The target was a helix-turn-helix transcriptional regulator from Actinomycetes, possibly a single domain of the full protein.

Target sequence: MIDGSCQTFVSDCQVRAAAELINHAWDPVVLSALRLGPTRRKELLMRIAGVSDKVLTQALQRLQARGLVVKVSSTDQASGRAGVVYQLSMLGESFANGPLAQLAQWAADNQDELVGPSATS

The site combined a loop at L36, G37 and P38, a strand running from V72 toward Q77, and helix residues such as R35, E43, E93 and N97. The binder was a nanobody, numbered here sequentially along its chain rather than by an antibody scheme.

Starting binder: EVQLVESGGGLVQAGGSLRLSCVASGITVSTAYLAWYRQPPGNERDWVATISPTRLLYADSVKGRFTVSRDNAKNTLYLQMNSLEPEDTATYYCWDYQRRIWGQGTLVTVSS

Predicted structure:
């Protein structure tokens, strides 16, 4: 008998744990943006249309807390200034290129059914 | 077929220099998002540098000592390593972010 936190159903705890990685709408967007390598915060802010500075900070904090994103010290060749880049961890790479990519593909494959057959444009 | 092949590794004394090459096939180096990573013995792979069409970033541990460049005519990415330290001993890998492909690696050993 599992005491309190999980049900006895085969995938109940695992499904919940996976869903919580993308519970906030911006978290998967940040993960996707980081698939192209280490990125400075300013570049993330420009790359992700519509995200506010505060929302990006919160997303990066959550993703770091979950071990999906890491901060690394870096020097910009052009400026010579030290700074921070964000990149996917090994776990973050696994998630972003596996399950997250599969969710995106499933949504693309089912787009017509999700938006309804009466949509014409 | 897409492939990355590193070469140029070897044994070098501390303070020395070495240039690594990563020859690409099926990937156009001038438009690709590529990186150098290294794996010290018994450790995980560490990021060294990233080059894309628009920017070039270095990990602080190699700033001022390592330089990334490319030769588009030879479709090759280079890593020039100067002022080598024993801590730079590792297998060095080329990585393509878009295709998620590693090279086979080339071993660099820096002796004191």
């Amino acid at each position: 008998m599992i005491d309190g936190s999980c049900q006895t159903f085969v995938s109940d705890c695992q499904v919940r744990a996976a869903a919580e990685l993308i519970n906030h709408a911006w978290d998967p967007v940040v993960l996707s943006a980081l698939r192209l390598g280490p990125t400075r915060r300013k570049e993330l802010l420009m790359r992700i249309a519509g995200v506010s500075d505060k929302v990006l900070t919160q997303a990066l904090q959550r993703l770091q807390a979950r071990g999906l994103v890491v901060k690394v010290s870096s020097t910009d060749q052009a400026s010579g200034r030290a700074g921070v880049v964000y990149q996917l961890s090994m776990l973050g790479e696994s998630f972003a290129n596996g399950p997250l990519a599969q969710l995106a593909q499933w949504a693309a494959d089912n787009q017509d059914e999700l938006v309804g057959p009466s949509a014409t444009s | 077929e897409v492939q990355l092949v590193e070469s140029g590794g070897g044994l070098v004394q501390a303070g020395g220099s070495l240039r690594l090459s990563c020859v690409a096939s099926g990937i156009t180096v001038s438009t690709a998002y590529l990186a150098w990573y290294r794996q010290p013995p018994g450790n995980e792979r560490d990021w060294v540098a990233t080059i894309s069409p628009t920017r070039l970033l270095y990990a602080d541990s190699v700033k001022g000592r390592f330089t990334v460049s490319r030769d588009n005519a030879k479709n090759t990415l280079y890593l020039q390593m100067n002022s080598l330290e024993p801590e730079d001993t590792a297998t060095y890998y080329c990585w393509d972010y878009q295709r998620r492909i590693w090279g086979q690696g080339t071993l660099v050993t820096v002796s004191s």

All structures and effects on binding were computed, and none was tested by experiment. Each mutant was built from and compared with the reference, the best design up to that point. Swaps came in pairs, so neither partner could be judged alone.

## Mutant 1

Against the target, L56->W/L57->N was predicted to perform worse than the reference. In the binder's CDR2, L56 had rested on target Q77, while L57 had only grazed the site. The mutant gave no reliable model of the complex, leaving it unclear whether the bulky tryptophan or the polar asparagine was at fault.

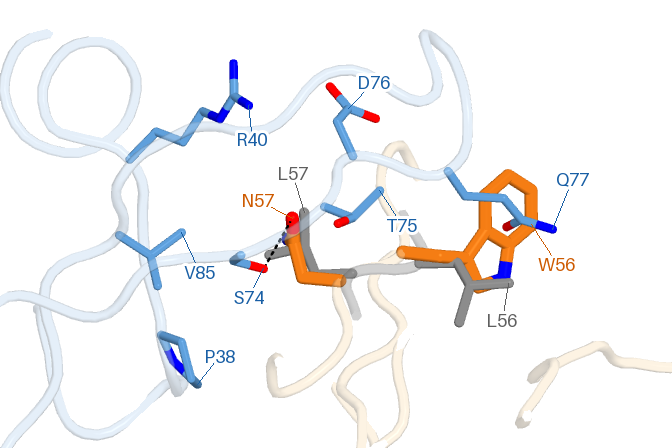
L56->W/L57->N near target P38, R40 and S74 to Q77, with old side chains in gray, new ones in orange and target residues in blue. These views use one predicted model apiece and draw its polar contacts as dashes; the text counts only contacts that most of the models share.

## Mutant 2

Swapped into the reference, S52->G/Y97->T impaired predicted binding. Binder S52, in CDR2, had made no lasting contact, but Y97, in CDR3, had covered target L36, G37 and P38. No dependable pose emerged. A small threonine plausibly could not cover that loop as an aromatic ring did.

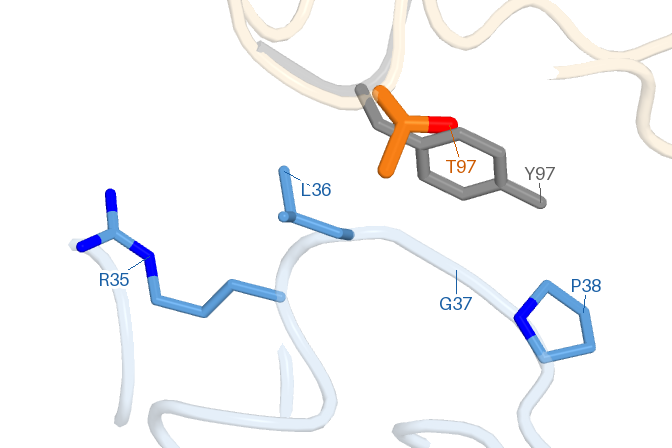
Y97->T laid onto the reference pose, beside target R35 to P38.

## Mutant 3

With R55->K/Y97->R, the binder was expected to bind less tightly. Its CDR2 residue R55 had formed a salt bridge with target E43 and a hydrogen bond to the P38 backbone. Lysine kept the charge but offered fewer hydrogen-bond donors, while arginine at 97 brought charge to a largely nonpolar patch. Either could have mattered, as the pose was uncertain.

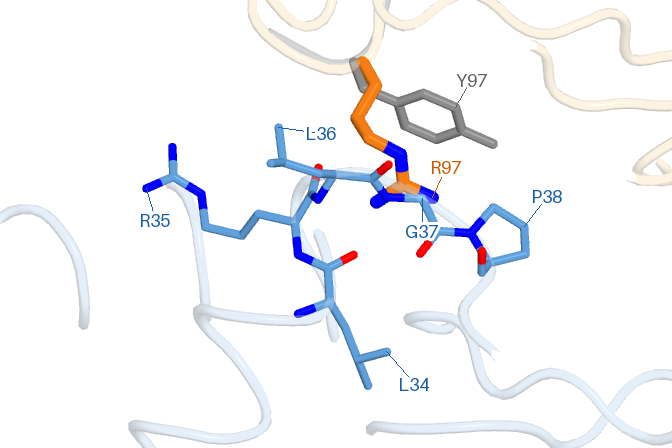
Y97->R laid onto the reference pose, beside target L34 to P38.

## Mutant 4

With L56->V/A59->N present, the binder's modelled hold on the target tightened. Binder V56 still packed against target Q77 and added a backbone-to-backbone hydrogen bond with it. Valine favors an extended backbone, which may have helped. Position 59, also in CDR2, stayed marginal. Binder R55 gained a salt bridge to target D76 but lost its bond to P38. This mutant became the reference.

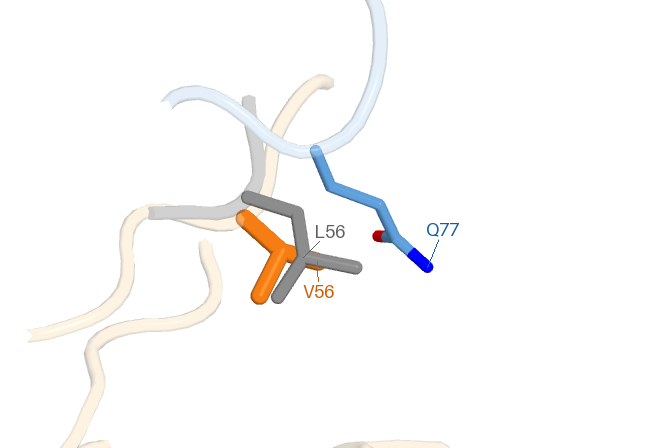
L56->V beside target Q77.

## Mutant 5

The computed outcome of Y58->Q/Q98->R was a much more stable complex. In the binder's CDR2, Q58 kept the tyrosine's backbone pairing with target T75 and added a hydrogen bond to Q77, a natural partner for another amide. Nearby, binder L57 settled against target R40, and the backbone of framework V68 bonded to Q77. Position 98, in CDR3, only brushed target L36 before and after. The contacts pointed toward Q58 without excluding a role for R98. Both swaps were carried forward.

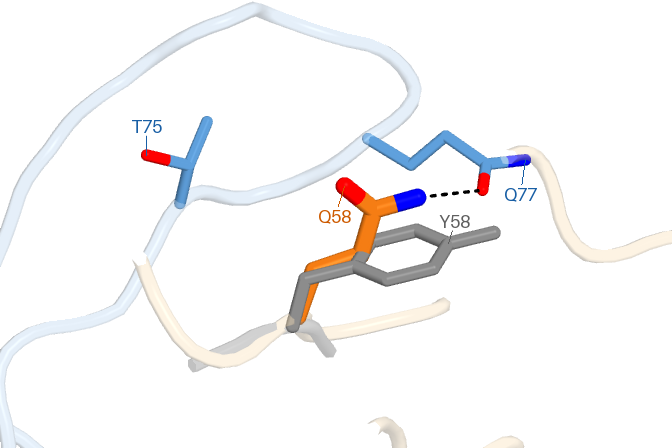
Y58->Q beside target T75 and Q77.

## Mutant 6

V56->L/Q58->Y, compared with the reference, was predicted to reduce affinity sharply. Binder L56 kept valine's contacts, but Y58 lost the hydrogen bond to target Q77, although its backbone gained one to S74. The contacts from binder L57 to target R40 and binder V68 to target Q77 also vanished, suggesting that the ring disturbed the surrounding fit.

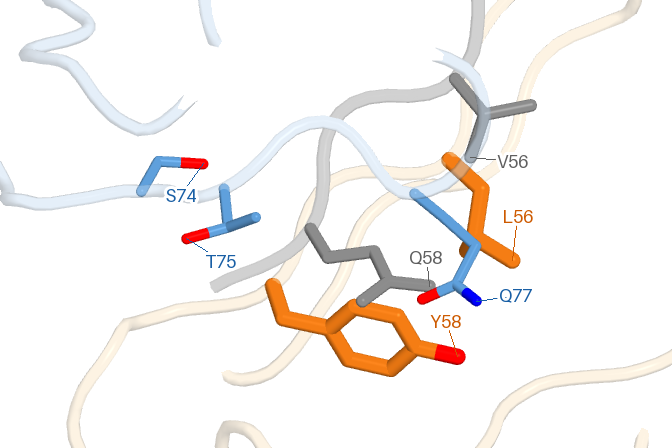
V56->L/Q58->Y beside target S74, T75 and Q77.

## Mutant 7

The Y97->L/R100->K mutant fared worse than the reference in the prediction. Binder L97 still touched target L36 and G37 but no longer reached P38. In CDR3, R100 had formed a salt bridge with target E93 and a hydrogen bond with N97. K100 made neither, lying instead against target R35, a like charge, and bonding to its backbone.

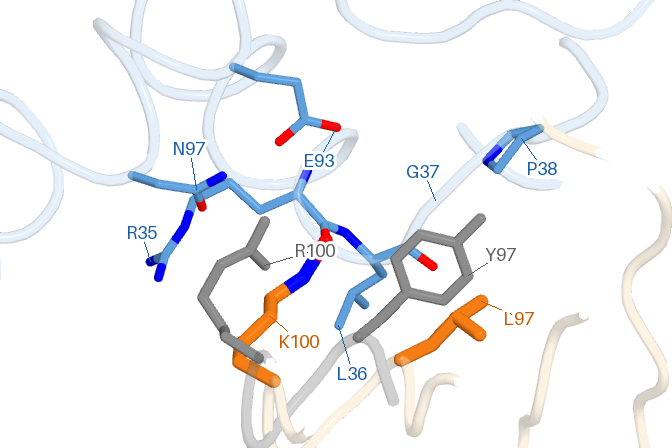
Y97->L/R100->K beside target R35 to P38, E93 and N97.

## Mutant 8

Introducing Y33->G/Y97->R severely impaired predicted binding. Binder Y33, in CDR1, and Y97 had both leaned on target L36. The mutant could not be placed with confidence, plausibly because that hydrophobic side chain had lost two aromatic partners at once.

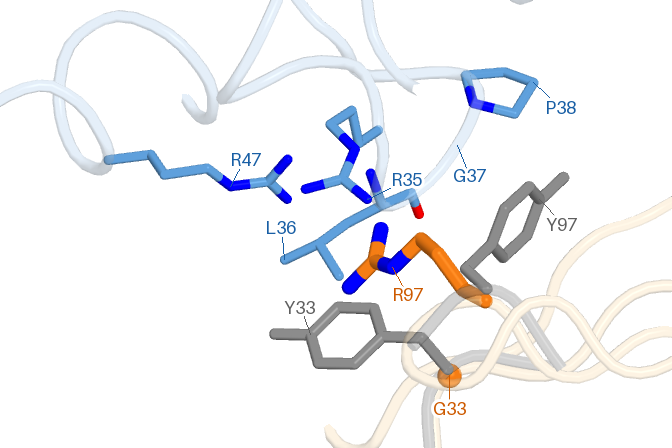
Y33->G/Y97->R laid onto the reference pose, beside target R35 to P38 and R47.

## Mutant 9

With V56->Q/R100->E, the binder was expected to bind far less tightly, and no trustworthy pose was found. Binder V56 had paired with target Q77, and R100 with E93. Glutamate at 100 would have faced that negative charge with another, so repulsion was a reasonable guess, though Q56 may also have contributed.

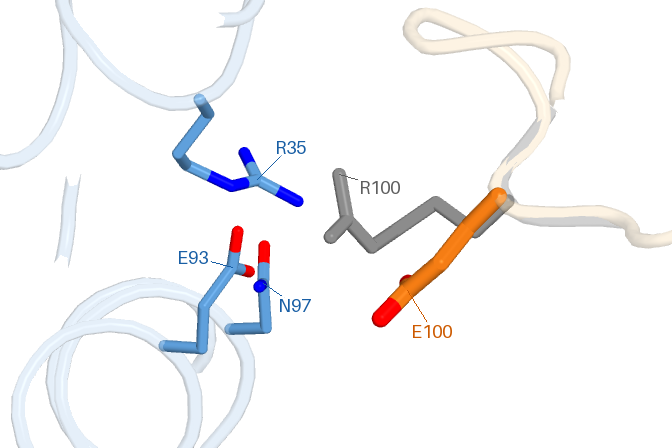
R100->E laid onto the reference pose, beside target R35, E93 and N97.

## Mutant 10

Once Y33->L/R98->T was present, the modelled grip loosened greatly. Binder Y33 had packed against target L36, which R98 had merely skimmed. Leucine retained hydrophobicity without the flat ring, and threonine removed a positive charge. With no clear pose, the cause remained open.

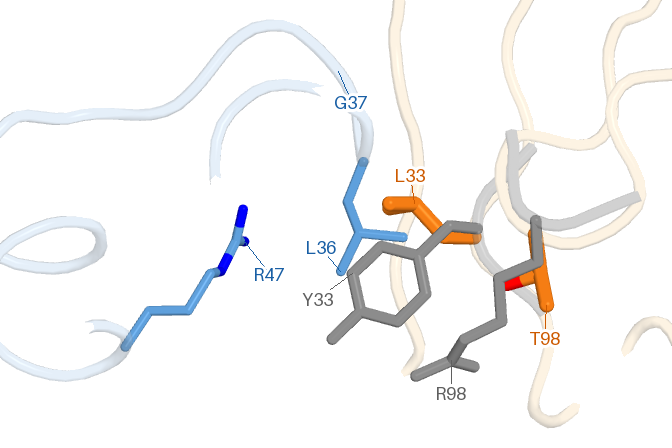
Y33->L/R98->T laid onto the reference pose, beside target L36, G37 and R47.

## Mutant 11

Q58->Y/R98->E strongly destabilized the computed complex. This time binder Y58 kept glutamine's contacts, including the hydrogen bond to target Q77, and E98 remained peripheral. As in mutant 6, however, binder L57 left target R40 and binder V68 lost Q77. Glutamine's advantage may therefore have lain in the fit it allowed its neighbors, although the charge reversal at 98 could also have been costly.

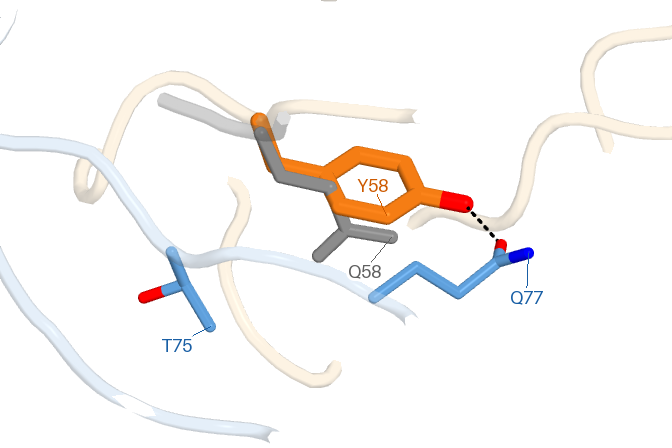
Q58->Y beside target T75 and Q77.

## Mutant 12

Relative to the reference, L57->F/N59->F was predicted to lower affinity. Binder F57 kept leucine's packing on target R40 and D76 and added V85, while F59 turned a glancing contact with target V72 into a firm one. These added contacts did not explain the decline, a reminder that touching more surface need not mean fitting better.

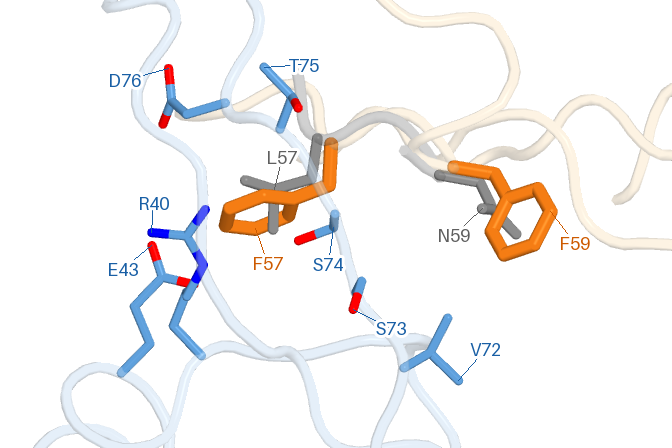
L57->F/N59->F beside target R40, E43 and V72 to D76.

## Mutant 13

Y33->K/R98->N was predicted to perform far worse against the target than the reference did. Lysine replaced the binder ring that had rested on target L36, and asparagine replaced the peripheral R98. The model gave no convincing pose. A charged group at 33 probably made a poor partner for leucine.

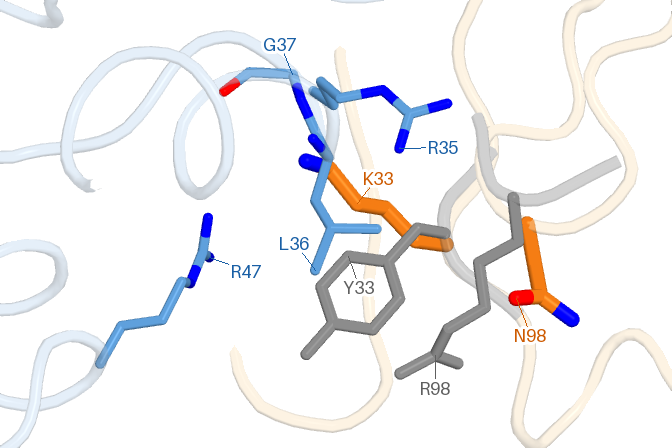
Y33->K/R98->N laid onto the reference pose, beside target R35, L36, G37 and R47.

## Mutant 14

In the reference background, N59->T/R100->N greatly weakened predicted binding. Binder T59 was as marginal as asparagine had been. N100 made no persistent contact, giving up arginine's bonds to target E93 and N97 with nothing in return. Along the target strand, binder Q58 stopped packing on Q77, and framework D60 lost a hydrogen bond to the T75 backbone.

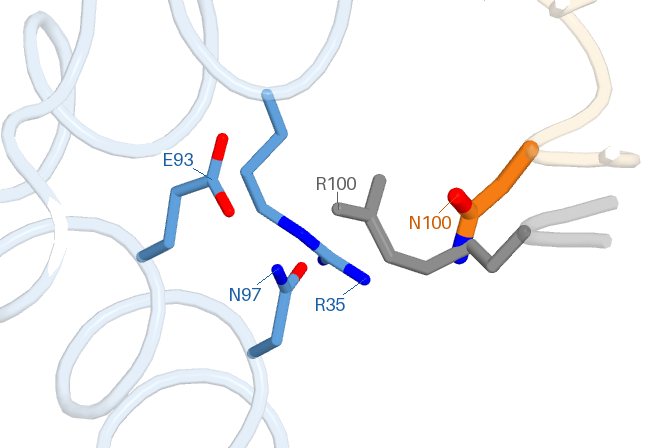
R100->N beside target R35, E93 and N97.

## Mutant 15

With Y33->F/R98->Y, the binder was expected to hold less tightly. Binder F33 lacked only tyrosine's hydroxyl, yet it drew back to a faint contact with target L36. Y98 packed on L36 instead, which apparently did not compensate. Binder Q58 also lost its packing against target Q77.

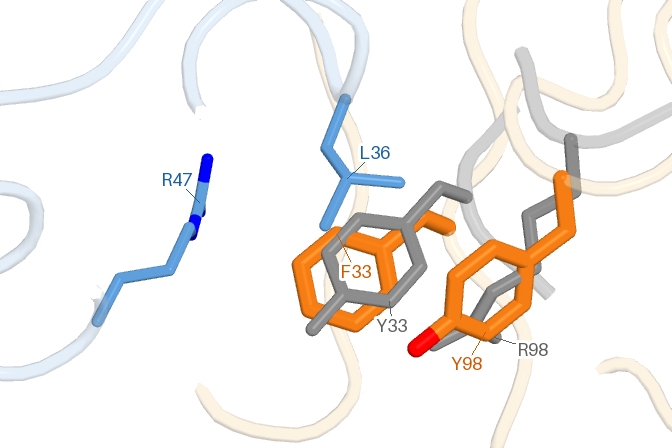
Y33->F/R98->Y beside target L36 and R47.

## Mutant 16

With T50->S/R100->K in place, the computed hold slackened markedly, and the pose became unreliable. Binder T50, in CDR2, had only just reached target P38, and serine offered less surface still. Lysine at 100 may again have failed to reproduce arginine's bonds to target E93 and N97.

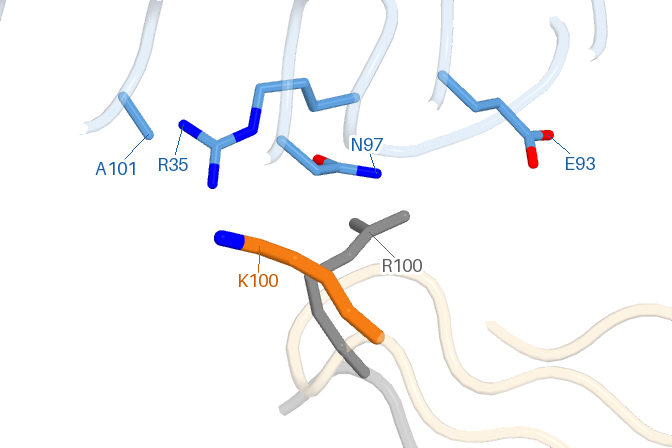
R100->K laid onto the reference pose, beside target R35, E93, N97 and A101.

## Mutant 17

The predicted outcome of T50->Y/R100->A was a more stable complex. Binder Y50 stretched across target G37 and P38 and hydrogen-bonded to the L36 backbone. Glycine and proline offer a shallow surface well suited to a flat ring. Binder A100 gave up the bonds to target E93 and N97, but still packed on N97 and no longer placed a positive charge near R35.

The interface also shifted. Binder W102 met target M90, binder W47 moved from target V85 to Q87, and binder L57 moved from target R40 to P38, while binder R55 lost its salt bridge to target D76. The R100 salt bridge was thus dispensable in this setting, though alanine may simply have been tolerated alongside Y50. This mutant became the reference.

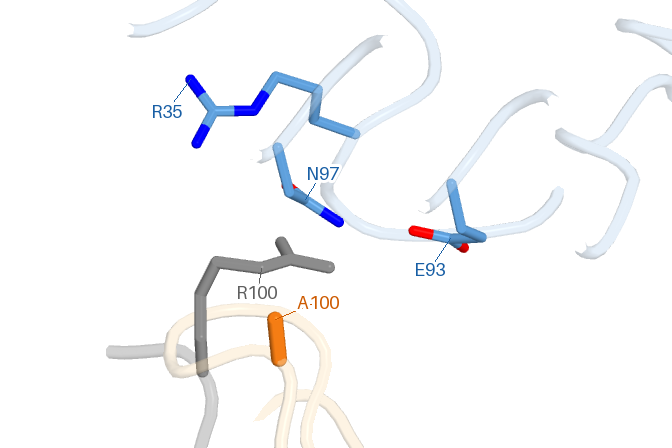
R100->A beside target R35, E93 and N97.

## Mutant 18

Y50->T/R98->Q was predicted to reduce affinity substantially against this reference. It removed the binder ring covering target G37 and P38, along with the charge at 98, and no credible pose remained. That was consistent with Y50 anchoring the loop, although R98 might have mattered despite its scant contact.

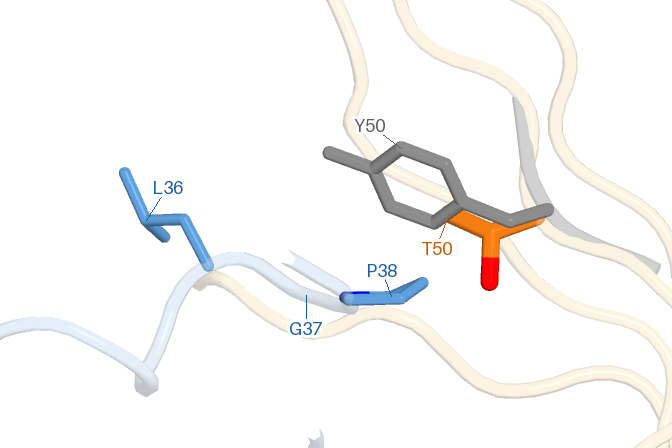
Y50->T laid onto the reference pose, beside target L36, G37 and P38.

## What the target favored

The best design was mutant 17, carrying T50->Y/L56->V/Y58->Q/A59->N/Q98->R/R100->A. It was predicted to bind far better than the starting design, with a confidently modelled interface.

Final binder: EVQLVESGGGLVQAGGSLRLSCVASGITVSTAYLAWYRQPPGNERDWVAYISPTRVLQNDSVKGRFTVSRDNAKNTLYLQMNSLEPEDTATYYCWDYRRAIWGQGTLVTVSS

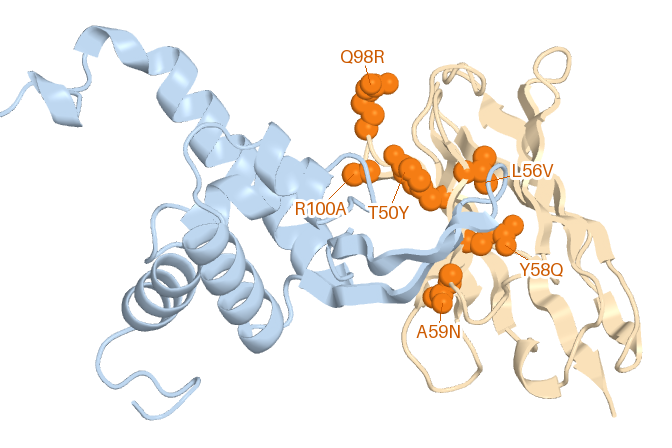
The final complex, with the target in pale blue, the binder in pale orange and side chains that differ from the start as orange spheres.

The predictions favored aromatic cover for the target's L36 to P38 loop, supplied by binder Y33, Y50 and Y97 with framework W47. Along the target strand, they favored backbone pairing from binder V56 to Q77, Q58 to T75 and D60 to S73, with a compact side chain at 56, leucine at 57 and an amide at 58. Binder R55 supplied a positive partner for target E43, and framework Y37, R45 and W102 packed around target M90. At binder position 100, alanine sufficed alongside Y50, whereas arginine had been preferred to lysine, asparagine or glutamate alongside T50.

Changes to avoid, with the caution that none was made alone, were replacing the tyrosines at binder 33, 50 or 97, restoring tyrosine at 58, and placing phenylalanines at 57 and 59. Every mutant that removed binder R98 was also predicted to bind less well, so it was worth keeping even though its contacts did not show why.